User: The target is a putative beta-lactamase-inhibitor-like PepSY-like domain-containing protein from Cytophagales.

Target sequence: MKRQLFTSLVGMLTLATVSFAQTGSVPAAAKSTFAKLYPSATGPKWDGEDGGYEASFKDKGKTMSLLFDAKGQLKETETDIAVLELPAAVRDYVAKQMPGKKIKEAAIIVDAAGVKKYEAEVGGKDLMFSVDGKLIK

Starting nanobody: QLQLVESGGGLVQAGGSMRLSCAASGTISSYAMGWHRQAPGKQRELVAKIIAATTDYDDSVKGRFTISRDNTKNTVYLQMNSLKVEDTAVYYCAARDLRNPDNEYWGQGTQVTVSS

Predicted starting complex, target first:
Amino acid sequence: MKRQLFTSLVGMLTLATVSFAQTGSVPAAAKSTFAKLYPSATGPKWDGEDGGYEASFKDKGKTMSLLFDAKGQLKETETDIAVLELPAAVRDYVAKQMPGKKIKEAAIIVDAAGVKKYEAEVGGKDLMFSVDGKLIK
Amino acid sequence: QLQLVESGGGLVQAGGSMRLSCAASGTISSYAMGWHRQAPGKQRELVAKIIAATTDYDDSVKGRFTISRDNTKNTVYLQMNSLKVEDTAVYYCAARDLRNPDNEYWGQGTQVTVSS
């Protein structure tokens, strides 16, 4: 899974090793919020991360993850999308600035304030874009 | 604290279309938004919801109804096409705070009546 590998690799920049948070230490509030938002989802996989607690699951065939803090507040959602669902500006940027490379995977990311971003995996790297197609970094 | 006011309901012929609006008193970008309905003698049921980047619909309305949101206007919409008599109900807008999910807010509802 691209997300699991990518978020772990990016998280290594922070050096935060781990509080060894496993499924049994996930806050009850995070589990409760997940159940309120996705009552029909089965078997989310929970992981502890430097940024909180992540529920990975499928909903209606879409791969998703929700990132919660220790208080059970939702901080971020990530939804895998088809490459063609990326804004044309994002696809055009990659075609123009990285000729010969293909977008391998794509996701939409929404933070707690409702701000949308797009993620595209190109050449083994995850690139982030604003909704108007500008690279964020 | 968030107030929701629905509008756009009324009488419509079967096969017709109608658009409901839900105006919020404050910023909705951090909320899960939804439309529910309650027909006479029935339990309130979820019709459509929008959480972050995704939408979901009850099977009975899938393909006919579309939920959307305009965060700049703090407004949520329900576009209802190909209306059926069984869509007759009071429609309610609901909001759940993603930052504090025990906070859930409801509008007063708007009547939709579909005549044959």

Model: None of these binders has been made or assayed; all structures and binding effects are predictions.

User: What does the first step, Arg96Lys with Arg99Ser in the binder's CDR3, do?

Model: Arg96 lies against target Lys36 despite their like charges, and Arg99 touches target Ala112 and hydrogen-bonds to its backbone. The pair is predicted to bind more weakly. No reliable pose emerges, and the two effects cannot be separated.

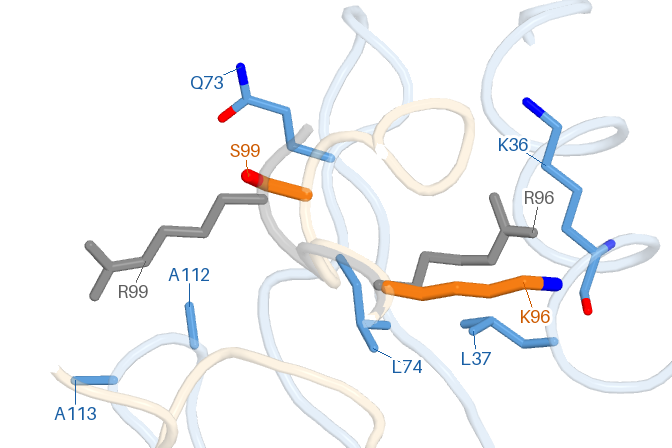
Arg96Lys and Arg99Ser overlaid on the parent's pose near target Lys36 and Ala112, with old side chains gray, new ones orange and target residues blue. The close-ups each come from a single predicted structure, whose polar contacts are dashed; only those that persist from model to model count as bonds in the text.

User: And Ser29Asp with Pro101Asn?

Model: Ser29 in CDR1 hydrogen-bonds to the backbone of target Ala113, while Pro101 in CDR3 rests on Thr33 in a target helix. Predicted affinity is far lower. The binder's placement is uncertain, and either mutation could be responsible.

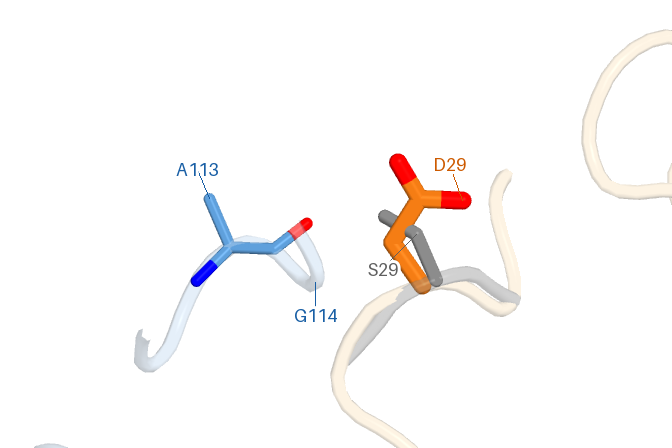
Ser29Asp overlaid on the parent's pose beside target Ala113 and Gly114.

User: What about Arg99Thr alone?

Model: This removes the arginine that bonds to target Ala112, and the variant underperforms in silico. There is no dependable pose, but threonine may be too short to reach that backbone.

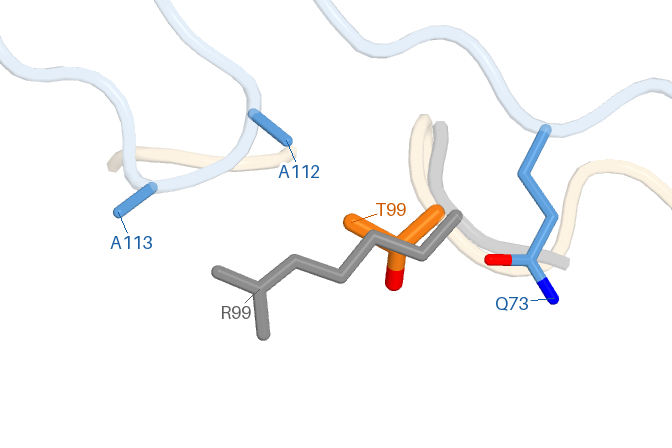
Arg99Thr near target Gln73, Ala112 and Ala113.

User: And Arg99His?

Model: The same contact with target Ala112 is at stake. Histidine is also predicted to bind worse, without a settled pose. Arginine's reach or charge probably matters here.

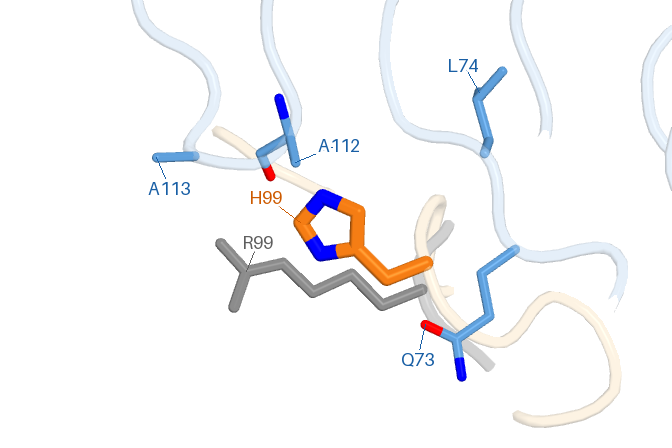
Arg99His near target Gln73, Leu74 and Ala112.

User: How does Ile51Leu with Leu98Gly fare?

Model: Ile51 in CDR2 covers target Leu37 and Tyr38, and Leu98 in CDR3 meets target Leu37 and Leu74. The variant is predicted to bind far more weakly and cannot be placed reliably. Reshaping one side chain and removing the other plausibly uncovers this hydrophobic patch.

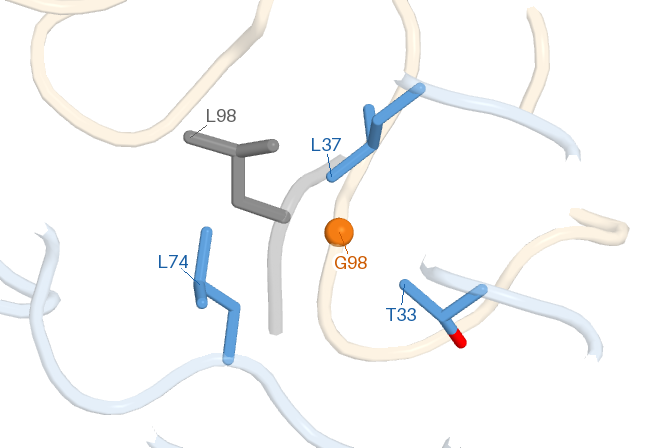
Leu98Gly overlaid on the parent's pose near target Leu37 and Leu74.

User: What does Asp56Ile do?

Model: Asp56 in CDR2 forms a salt bridge with target Lys60. The mutation is predicted to be harmful, so the starting design remains the parent. The pose is unresolved, but a hydrophobic side chain likely suits this charged surface poorly.

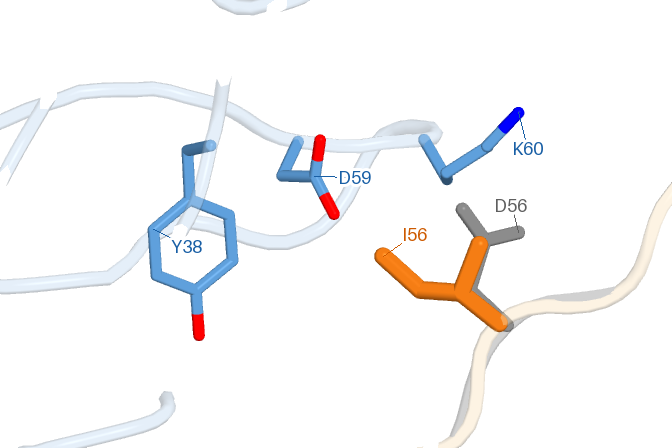
Asp56Ile overlaid on the parent's pose near target Asp59 and Lys60.

User: And Asp56Gln with Pro101Ala?

Model: These replace the bridge to target Lys60 and the proline on target Thr33. Predicted affinity is far higher, and this becomes the parent. Gln56 hydrogen-bonds to target Asp59, and Ala101 touches target Thr33 and Lys36. Losing proline may let CDR3 settle against the helix, though this step isolates neither mutation.

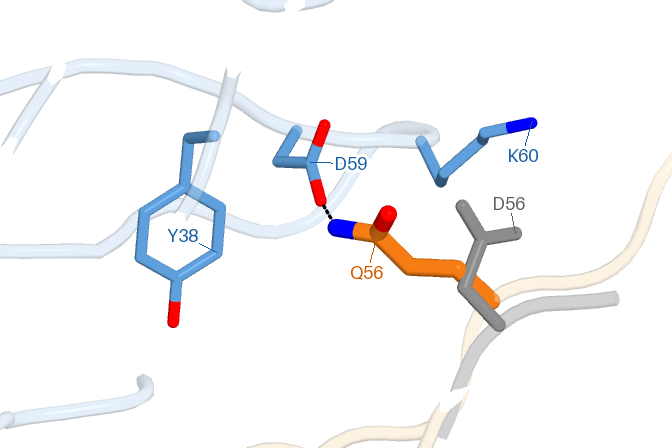
Asp56Gln near target Tyr38, Asp59 and Lys60.

User: What happens with Thr54Ile?

Model: In the starting model, CDR2's Thr54 sits against target strand residues Met64 and Thr79. Isoleucine is predicted to bind much worse than the parent. No trustworthy pose results; the extra bulk may not fit.

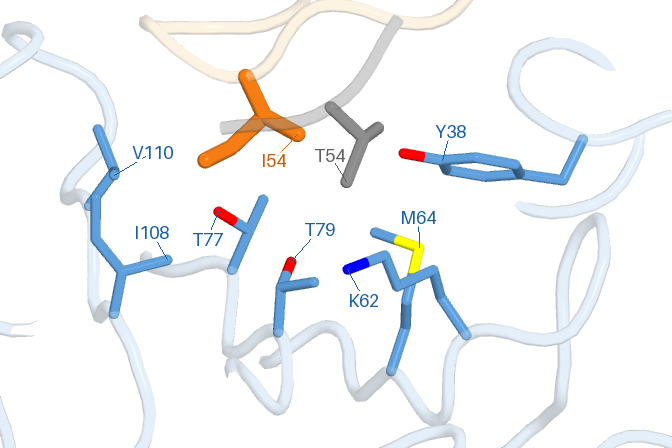
Thr54Ile near target Met64, Thr77 and Thr79.

User: And Arg96Lys with Arg99Lys?

Model: In the parent, Arg96 contacts target Lys36, and Arg99 lies on target Ala112 and Ala113. The pair underperforms badly in silico, with no clear placement. Both charges are kept, which suggests that arginine's shape or hydrogen bonding matters at one or both sites.

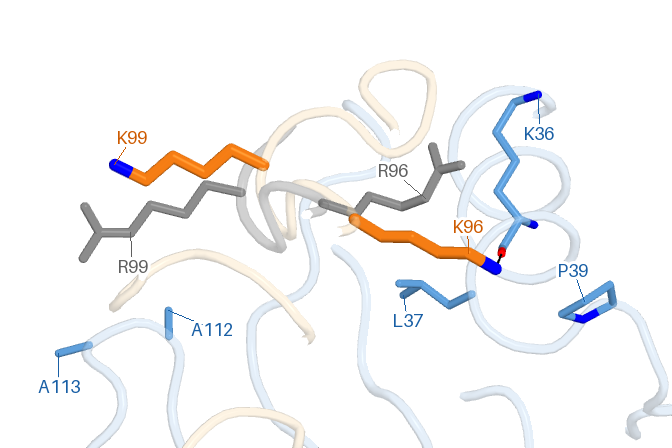
Arg96Lys and Arg99Lys near target Lys36, Ala112 and Ala113.

User: What about Ala52Trp?

Model: Ala52 in CDR2 touches target Thr77 and Val110. The variant is predicted to bind much more tightly and becomes the parent. Trp52 spreads across target Leu74 through Thr77 and Val110 through Ala112, probably burying surface that alanine leaves open.

The pose also shifts. Binder Lys49 gains contact with target Tyr38, and binder Thr54 hydrogen-bonds to target Thr77. Binder Ser29 and Ser30 leave target Ala113, and binder Ala53 leaves target Ile108.

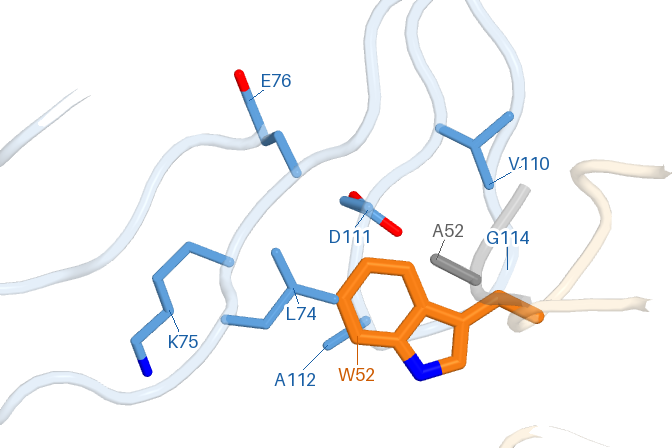
Ala52Trp near target Leu74, Glu76 and Val110, with the old binder overlaid on the new pose.

User: How about Trp52Phe with Asp102Ser?

Model: Trp52 covers that broad patch, and Asp102 in CDR3 forms a salt bridge with target Lys36. The pair is predicted to be harmless but no better, so the parent stays. Phe52 reaches the same residues, suggesting that a smaller aromatic ring suffices. Ser102 makes no lasting contact, and binder Arg96 now has the like charge of target Lys36 nearby.

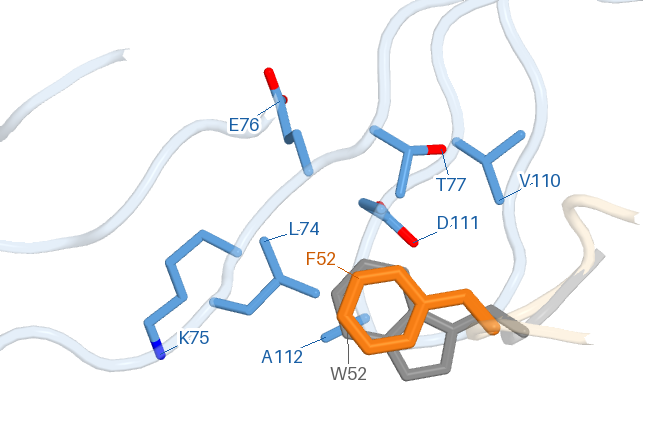
Trp52Phe near target Leu74, Thr77 and Val110.

User: And Thr54Ala with Arg96Phe?

Model: Thr54 bonds to target Thr77, and Arg96 leans on target Lys36. Predicted affinity is about unchanged, and the parent is kept. Ala54 touches target Val110, while Phe96 lies along target Thr33, Lys36 and Leu37. Binder Glu104 gains a salt bridge to that lysine, binder Ala101 trades its contacts for target Ser32, and binder Gln56 loses its hydrogen bond. Gains and losses may cancel.

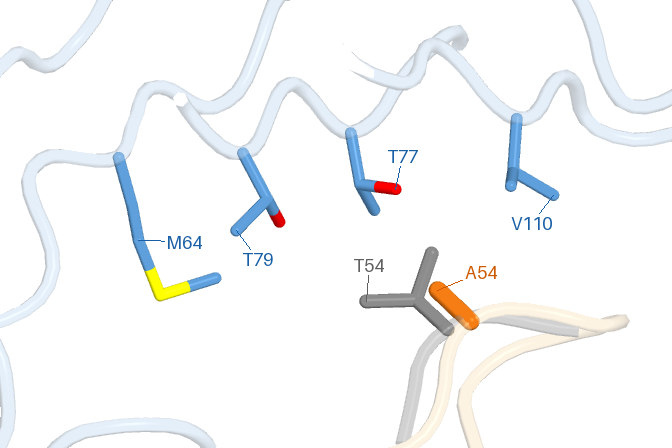
Thr54Ala near target Thr77 and Val110.

User: What does Ala101Trp do?

Model: Ala101 nestles against target Thr33 and Lys36. Tryptophan is predicted to be very harmful. No convincing pose forms, perhaps because the ring has no room beside the helix.

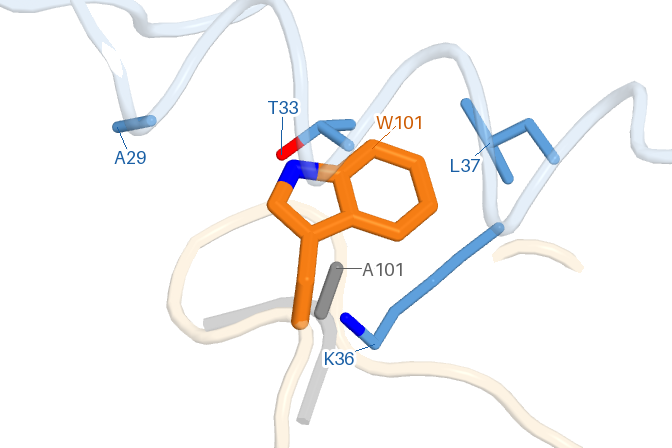
Ala101Trp overlaid on the parent's pose near target Thr33 and Lys36.

User: And Thr54Ser with Asp58Phe?

Model: Thr54 bonds to target Thr77, and CDR2's Asp58 pairs with target Lys60. This variant is predicted to bind worse. Ser54 touches target Val110 instead, and Phe58 finds no stable partner. Either lost polar contact could account for the decline.

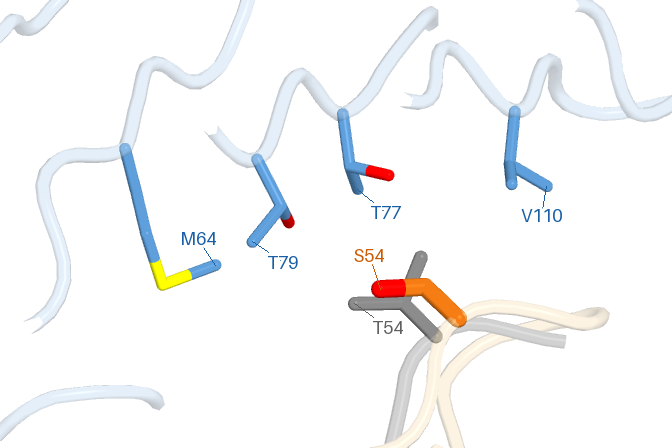
Thr54Ser near target Thr77 and Val110.

User: What about Lys49Asn?

Model: Lys49 in CDR2 hydrogen-bonds to the backbone of target Leu37 and rests on target Tyr38. Predicted affinity is much lower. The pose is uncertain, but asparagine is probably too short to make both contacts.

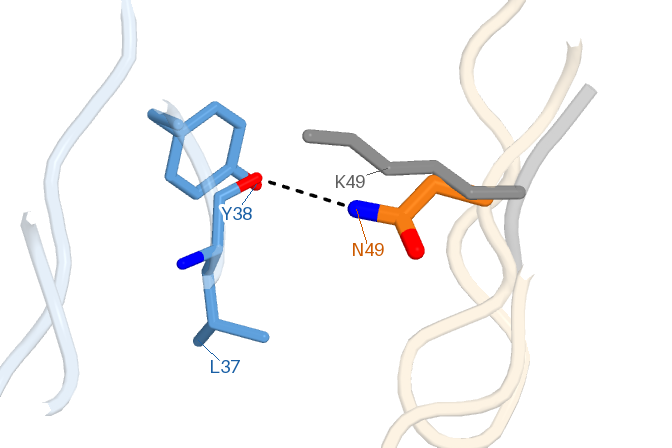
Lys49Asn near target Leu37 and Tyr38.

User: And Ile51Val with Ala101Tyr?

Model: Ile51 covers target Leu37 and Tyr38, and Ala101 meets target Thr33 and Lys36. The pair is predicted to bind far more weakly. The binder sits differently, with Val51 on target Ala113 and Gly114, and Tyr101 bonding to that glycine's backbone and touching target Lys116. Tyrosine's bulk may push it off the helix, though valine could contribute.

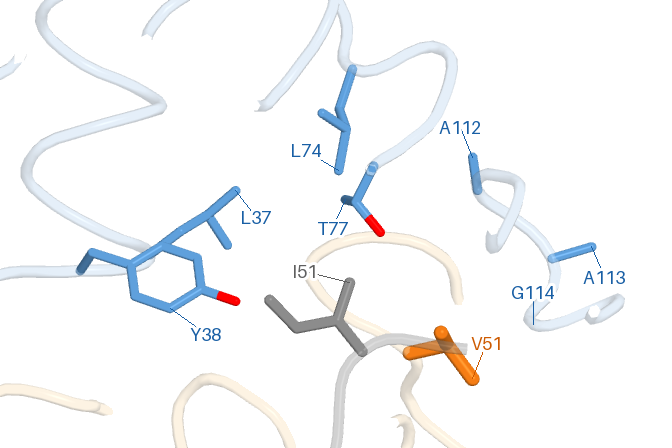
Ile51Val with target Leu37, Tyr38, Ala113 and Gly114.

User: What does Gln56Asp do?

Model: Gln56 hydrogen-bonds to target Asp59. Restoring aspartate outperforms the parent in silico and is carried forward. Asp56 touches and hydrogen-bonds to target Tyr38 and forms a salt bridge with target Lys62. That apparently outweighs its closeness to target Asp59 and two lost contacts, binder Asp58 with target Lys60 and binder Ala101 with target Lys36. This hints that Pro101Ala drove the earlier paired gain, although the pose has since shifted.

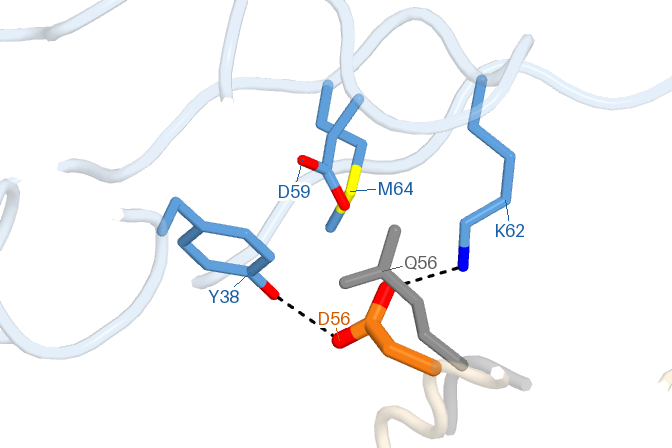
Gln56Asp near target Tyr38, Asp59 and Lys62.

User: Which design is best overall?

Model: The one carrying Ala52Trp and Pro101Ala, which has a confidently modelled interface and is predicted to bind far better than the start.

Its sequence: QLQLVESGGGLVQAGGSMRLSCAASGTISSYAMGWHRQAPGKQRELVAKIIWATTDYDDSVKGRFTISRDNTKNTVYLQMNSLKVEDTAVYYCAARDLRNADNEYWGQGTQVTVSS

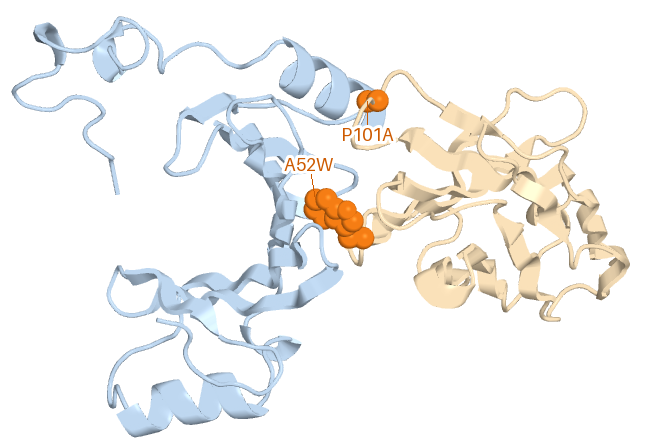
The final complex, with the target pale blue, the binder pale orange, and binder Trp52 and Ala101 as orange spheres.

User: What does this target want from a binder?

Model: The predictions favor an aromatic ring at binder position 52, spanning the target strands around Thr77 and Val110, and a small alanine at 101 against the helix. They favor keeping the binder's hydrophobic Ile51 and Leu98 on target Leu37, its long Lys49 reaching that residue's backbone, and its Asp56 beside target Tyr38 and Lys62. Arginine is preferred at 99, though its final contact, a bond from its own backbone to target Gln73, does not explain why.

Binder positions 54, 96 and 102 look more adaptable, but only paired mutations show this. The predictions argue against bulk at 101, isoleucine at 54 or 56, and shorter side chains at 49 or 99.